Q: The target is a bacterial C-type lysozyme inhibitor domain-containing protein, or possibly one domain of it: MSISMLTGMVIFASGTVAAKEAYDGKSNFICATQGVMACVDGAICSKGQARDFDMPDFMMVDFKGKVIRAFYDGDKEATSPIKYMESSGSQLILQGVENNHGWSLAVHRESGRMNVGVSGSEVSFSLFGACQVL

The starting binder is a nanobody: QVQLVESGGGLVQAGGSLRLSCAASGSISSFNLMGWYRQAPGKQREVVATSWRRASPYYADSVKGRFTISRDNDKNTVDLQMNNLKPEDTADYYCRAIRFRYLGTIEEYWGQGTQVTVSS

The two are predicted to dock like this:
């Protein structure tokens, strides 16, 4: 009884070890796109799903490879190098450039909620969704 | 490479109607945005109407309620039905198509234009 209770309390003490803060800039993670806003010519905007705008359904952050790997409808994939990372504060922020467009991914460290901004001179996108640590 | 060819322009009296058609040399189902733009003499090109692949169309305030844009994926056309035409609608009308590529890059195509003249 007492040894089992102490073992149970050790299990609870192990359970009281705070979960490692996710999105630490080291552990790979994957994000799912749940919605997209696309704007053209500064004012012509529409909302929809990732596939409506040929945006990725999923984005995997590969820290060892220093890339974001994007997965599109129809089993298509693409990668983009991570040019910048800000890992302090309440959000992990990753940024890069692909085909003359800037992208910025922000992930809230506790919730895993995310937004991606994609910027070009004639088009912009906002992707909204959530991430999960791998 | 996609080519866009406009047709249906011409001379019409105020209050009349015209239907512009933009025929694509290939499938339009992959274009995220197709639209009609116009340029009057001495003015900048402006958006008239756009058709998103899977979203509601956009109309400039000056044409809302009078113009209707439509896609036909089977015929590979985008049409602009123009009703209750006004002299202010006189312009060159251009078809535009936009395809998004991976990570937000853009392919853009323009037609050569068709002239619409609305006489009072």
């Amino acid at each position: 009884m007492s040894i089992s209770m102490l073992t149970g309390m050790v299990i609870f003490a192990s359970g009281t070890v705070a979960a490692k803060e996710a999105y630490d800039g080291k552990s790979n993670f994957i994000c799912a796109t749940q919605g997209v806003m696309a704007c053209v010519d500064g004012a012509i905007c529409s909302k929809g799903q990732a596939r409506d705008f040929d945006m990725p359904d999923f984005m995997m952050v590969d820290f060892k490879g220093k890339v974001i790997r994007a997965f599109y409808d129809g089993d298509k994939e693409a990668t983009s190098p991570i040019k910048y990372m800000e890992s302090s504060g309440s959000q992990l922020i990753l940024q890069g450039v692909e085909n003359n467009h800037g992208w910025s991914l922000a992930v809230h460290r506790e919730s895993g909620r995310m937004n991606v901004g994609v910027s070009g001179s004639e088009v912009s996108f906002s992707l909204f969704g959530a991430c999960q640590v791998l | 490479q996609v080519q866009l060819v406009e047709s249906g322009g011409g001379l019409v009296q105020a209050g009349g109607s015209l239907r512009l058609s933009c025929a694509a040399s290939g499938s339009i189902s992959s274009f995220n945005l197709m639209g009609w733009y116009r340029q009057a003499p001495g003015k900048q090109r402006e958006v008239v109407a756009t058709s998103w692949r899977r979203a509601s169309p956009y109309y400039a305030d000056s044409v809302k309620g009078r113009f209707t844009i439509s896609r036909d994926n089977d015929k590979n056309t985008v049409d602009l039905q123009m009703n209750n035409l006004k002299p202010e609608d006189t312009a060159d009308y251009y078809c535009r198509a936009i395809r998004f590529r991976y990570l937000g890059t853009i392919e853009e195509y323009w037609g050569q234009g068709t002239q619409v003249t609305v006489s009072s």

Where do they meet?

A: All structures and outcomes here are predicted by a model, and none is measured. Numbering runs sequentially along each chain, with no antibody scheme. The nanobody's W52, in CDR2, lies against target A38, V40, I44, S46 and F53. Nearby, its R53 and R54 form salt bridges with target D54 and D52, respectively, while its Y37 and R96 engage target D41. CDR3 stretches across the target's Y72, E98, H101 and V123.

Q: What does G104Y do in CDR3? The glycine makes a backbone hydrogen bond to target H101.

A: The design comes out level with the start in the prediction. Tyrosine keeps that bond and adds contact with target M55, H101, W103 and V118, while binder Y102 loses target A78. There is room for a ring, but the added packing brings no net gain, and glycine stays.

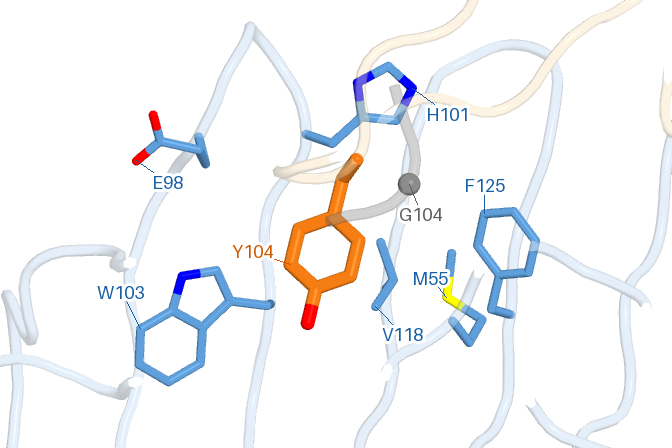
G104Y near target M55, H101, W103 and V118, with the old side chain gray, the new one orange and target residues blue. Each close-up shows one of several predicted models, with close polar atoms joined by dashes; the discussion ignores those that don't recur across predictions.

Q: Next door, binder L103 touches target S80 and E98, and its backbone bonds to Y72. How does L103I fare?

A: The modelled interaction is about as strong as before. Isoleucine retains the backbone bond but loses both side-chain contacts, which suggests they contribute little in this pose. The mutation is not kept.

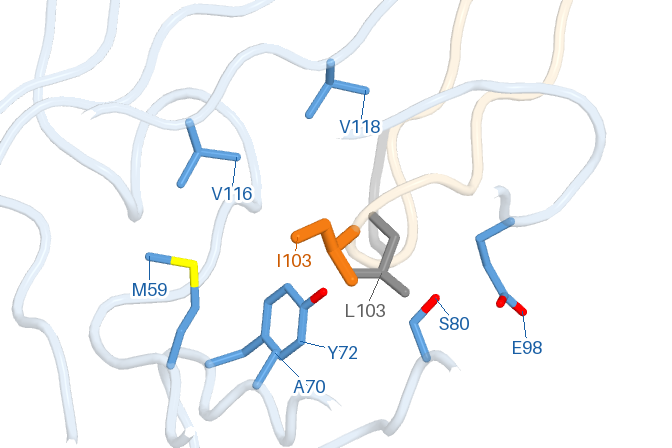
L103I with target Y72, S80 and E98.

Q: Y102, also in CDR3, rests on target Y72, K76 and A78. What about Y102T?

A: It performs much like the start in silico and is set aside. Threonine reaches only Y72, so the ring's other contacts appear dispensable.

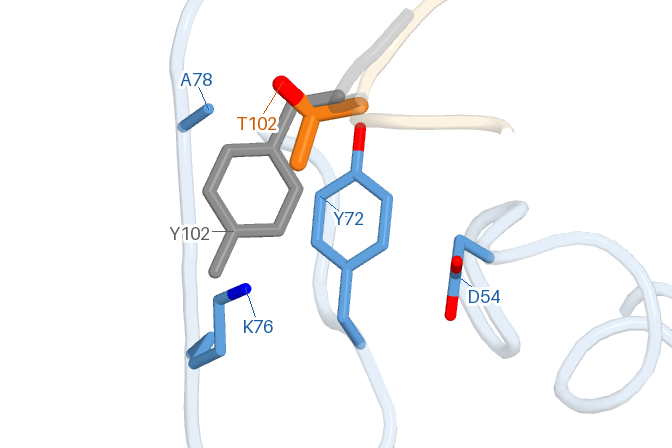
Y102T beside target Y72, K76 and A78.

Q: The binder's R101 only grazes target D54. What happens with R101G?

A: The change is computed to be neutral. Glycine has the same marginal contact, and the arginine had no steady salt bridge to lose, which probably explains it. The start remains the current lead.

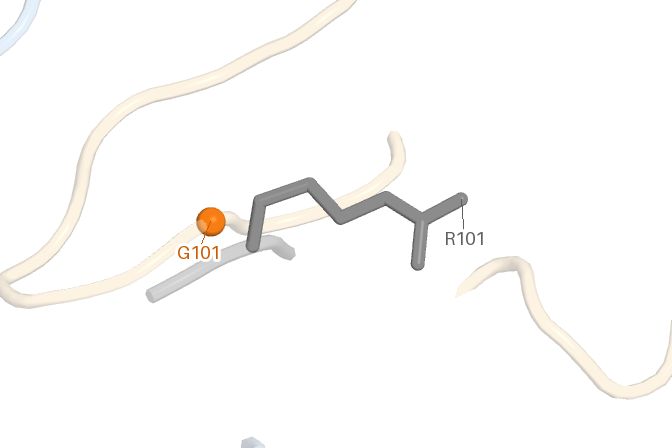
R101G, with no target residue close enough to be drawn.

Q: And Y102Q, replacing that tyrosine on target Y72, K76 and A78 with a flexible polar side chain?

A: It ties with the current lead in the prediction and is not carried forward. Like threonine, glutamine touches only Y72, another sign that this position does not need a ring.

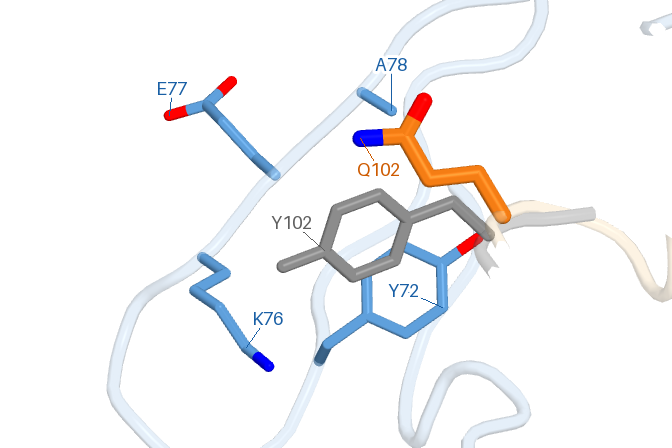
Y102Q alongside target Y72, K76, E77 and A78.

Q: In CDR2, A55 just brushes target S46 and K47. What does A55S do?

A: This design outperforms the start in silico and becomes the current lead. The serine forms hydrogen bonds to S46 and to the backbone of K47. It likely helps because it adds a hydroxyl, with little extra bulk, where polar partners are already within reach.

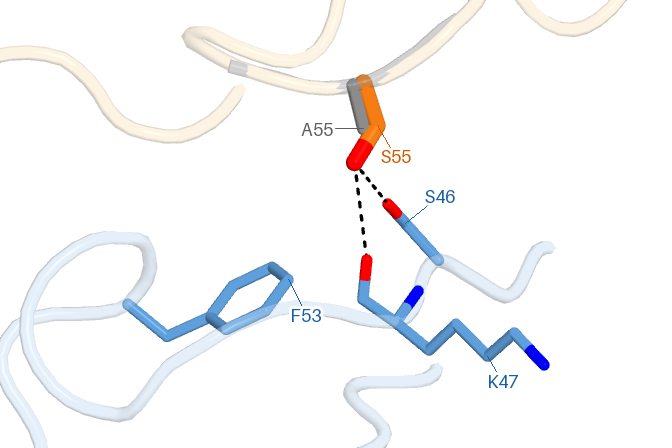
A55S next to target S46, K47 and F53.

Q: With S55 in place, CDR3's F100 sits against target F53, V123 and F125. How does F100L compare?

A: The modelled interaction gets weaker, so phenylalanine stays. Leucine still meets F53 and F125 but no longer reaches V123. Being hydrophobic seems insufficient here, and the broad ring probably fills the space among these side chains better.

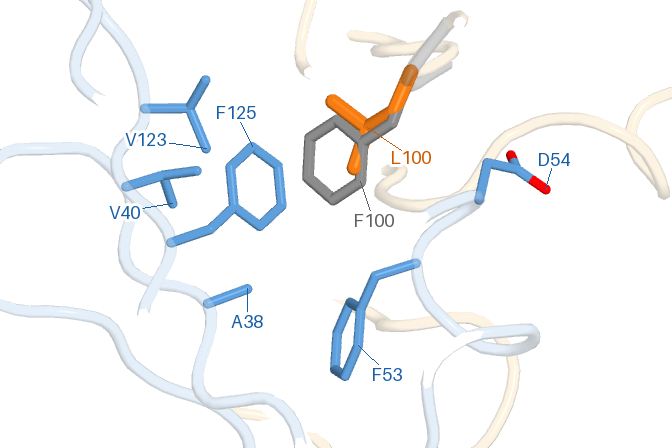
F100L among target F53, V123 and F125.

Q: Binder S56, in CDR2, has no lasting contact with the target. What comes of S56D?

A: It is computed to make little difference and is not adopted. Aspartate finds no partner either, so its charge apparently has nothing to act on. Small gains elsewhere, such as binder F100 touching target A38, leave the outcome unchanged.

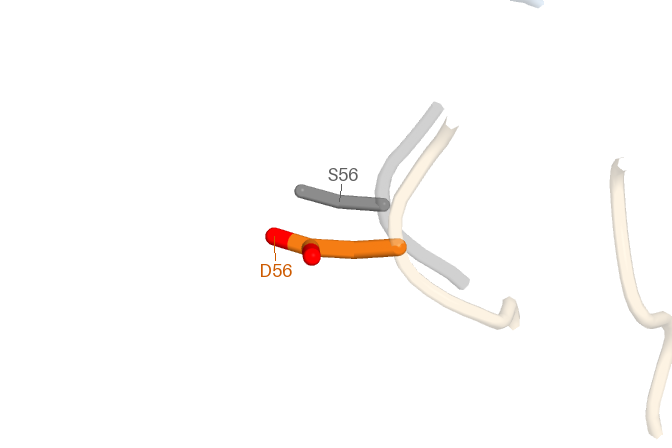
S56D, with no target residue near enough to show.

Q: The current lead still has G104, with its backbone bond to target H101. What about G104F?

A: It comes out ahead in the prediction and is carried forward with S55. The backbone bond goes, and the ring settles among target M59, W103, V116, V118, F125 and L127. Binder F100 also gains target A38 and M55, and binder I106 gains H101, though a few other contacts lapse.

Phenylalanine appears to occupy a hydrophobic pocket that glycine cannot fill. Tyrosine, tried on the starting design, stayed by H101 and did not reach M59, V116 or L127, perhaps because its hydroxyl is costly to bury.

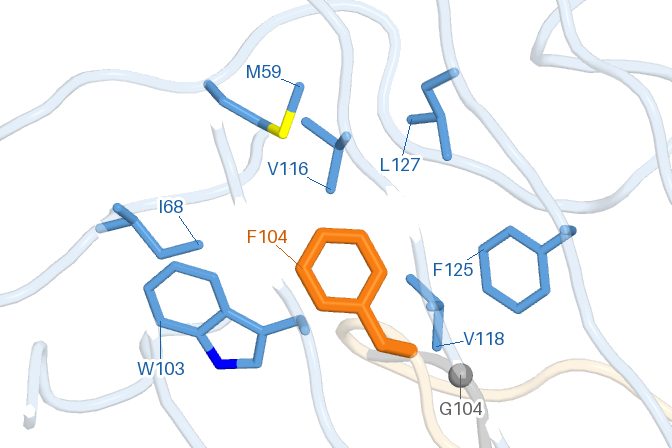
G104F with target M59, W103, V116, V118, F125 and L127.

Q: What if that phenylalanine, among target M59, W103, V116, V118, F125 and L127, becomes glutamine, as F104Q?

A: The design underperforms in silico by a wide margin, and F104 is retained. Glutamine touches target E98, H101 and V118, losing most of the ring's partners. An amide needs hydrogen bonds that a greasy pocket cannot readily supply, so it plausibly stays outside, much as tyrosine seems to.

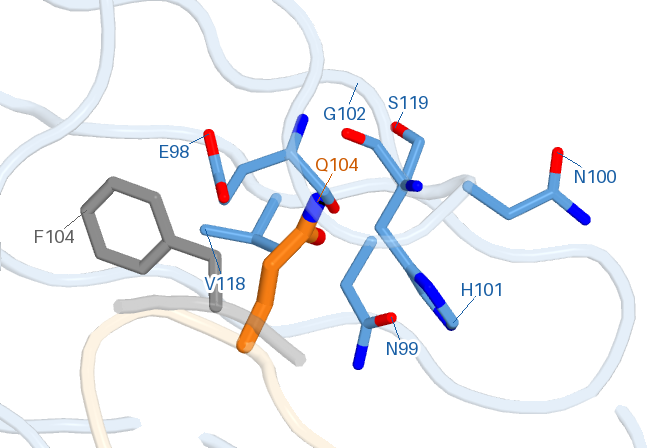
F104Q near target E98, H101 and V118.

Q: Binder F100 now contacts target A38, F53, M55, V123 and F125. What is the effect of F100G?

A: It is computed to be strongly unfavorable, and the current lead stands. Glycine makes a backbone hydrogen bond to target D54, but all of the ring's packing disappears, and binder F104 loses target F125 too. Together with the milder setback from leucine, this suggests that F100 is an anchor whose bulk matters.

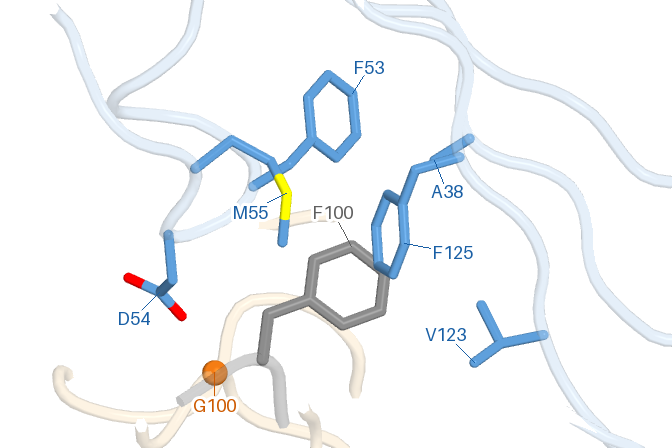
F100G amid target A38, F53, D54, M55, V123 and F125.

Q: In CDR1, L33 leans on target V40. How does L33F do?

A: The modelled interaction gets much stronger, and this design takes over as the current lead. Phenylalanine still touches only V40. Around it, binder I98 gains target V40 and binder T50 gains target I44, while F104 loses target F125. The larger ring may tighten the packing around this hydrophobic strand, though the contacts alone do not explain so large a gain.

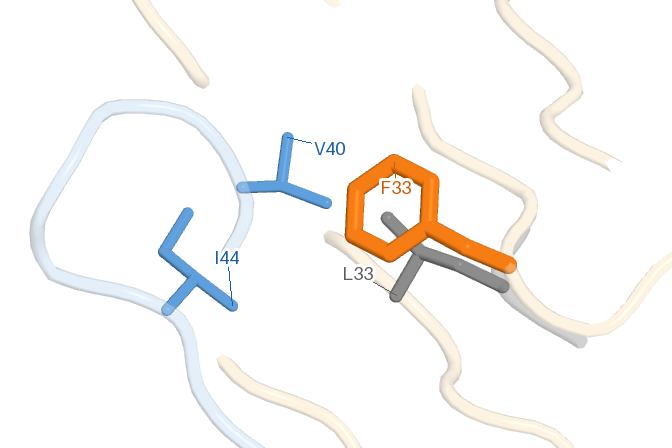
L33F beside target V40 and I44.

Q: In this lead, binder L103 lies against target M59, I68, A70, A78, T79 and S80. What does L103G do?

A: It comes out behind in the prediction, so leucine stays. Glycine gives up all that packing and makes a backbone hydrogen bond to target N99, while binder I106 loses its own bond to N99. The leucine now has more hydrophobic neighbors than at the start, and removing it probably leaves a gap. Isoleucine, tolerated in the earlier pose, at least kept similar bulk.

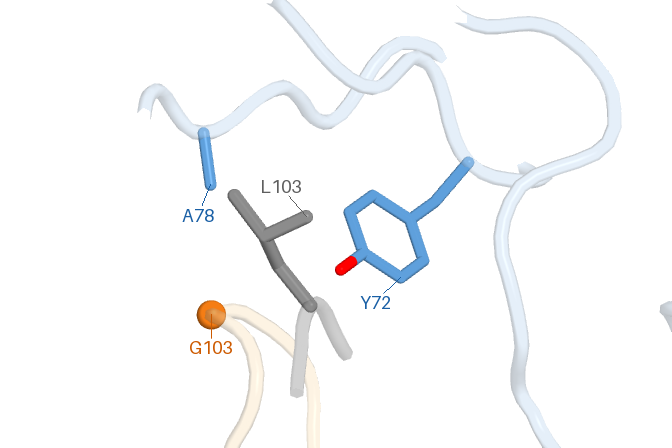
L103G near target Y72 and A78, with the old binder laid onto the new pose.

Q: CDR2's R54 rests against target D52 and forms a salt bridge with it. What about R54I?

A: The design holds even with the current lead in silico and is not kept. Isoleucine loses the salt bridge but touches target D52 and F53. Either the new packing compensates, or the charge pair is worth little, as is common for those exposed to water.

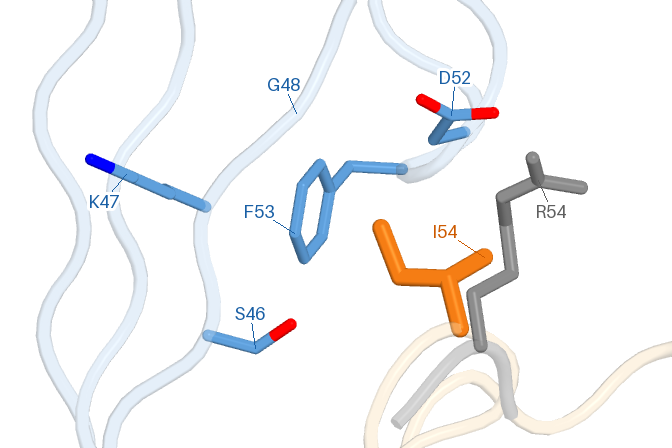
R54I with target D52 and F53.

Q: E108, in CDR3, touches target V123 and sits close to the like-charged target E122. How does E108D turn out?

A: The modelled interaction is essentially unchanged, and glutamate stays. Aspartate loses V123 and remains near E122, so any repulsion presumably persists. Since both side chains are acidic, this does not show whether removing the charge would help.

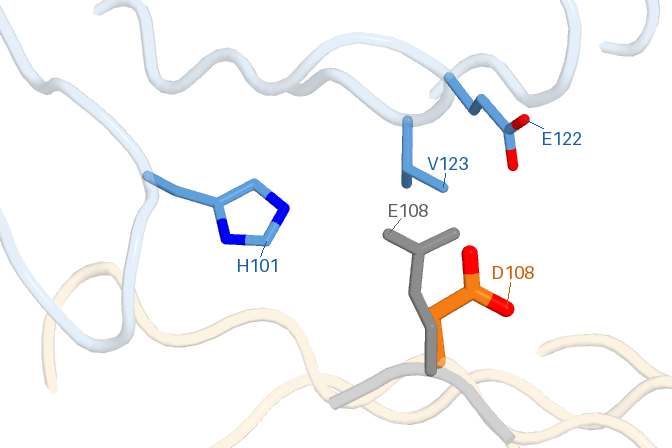
E108D near target H101, E122 and V123.

Q: Which design is best overall?

A: The one carrying L33F, A55S and G104F. It far outperforms the start in silico, and its interface is predicted with confidence, although real binding is unknown.

Its sequence is: QVQLVESGGGLVQAGGSLRLSCAASGSISSFNFMGWYRQAPGKQREVVATSWRRSSPYYADSVKGRFTISRDNDKNTVDLQMNNLKPEDTADYYCRAIRFRYLFTIEEYWGQGTQVTVSS

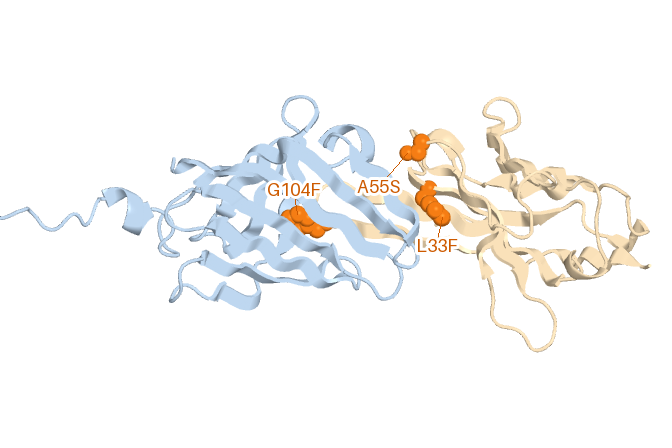
The whole final complex, with the target pale blue, the binder pale orange and the side chains that differ from the start as orange spheres.

Q: What does this target want from a binder?

A: The predictions favor well-filled hydrophobic sites. In CDR3, that means phenylalanine at 100 against target F53, M55, V123 and F125, phenylalanine at 104 among target M59, I68, W103, V116 and V118, and an aliphatic side chain such as leucine at 103. They also favor phenylalanine at binder position 33 over target V40, and a small hydrogen-bonding residue at 55 facing target S46.

The binder's W52 and the salt bridges from its R53 and R96 remain part of the modelled interface, but no mutation probes them. Binder positions 54, 56, 101, 102 and 108 tolerate the substitutions tried, without benefit. The changes to avoid, as computed, are shrinking F100, stripping the side chain from L103, and replacing F104 with a polar residue such as glutamine.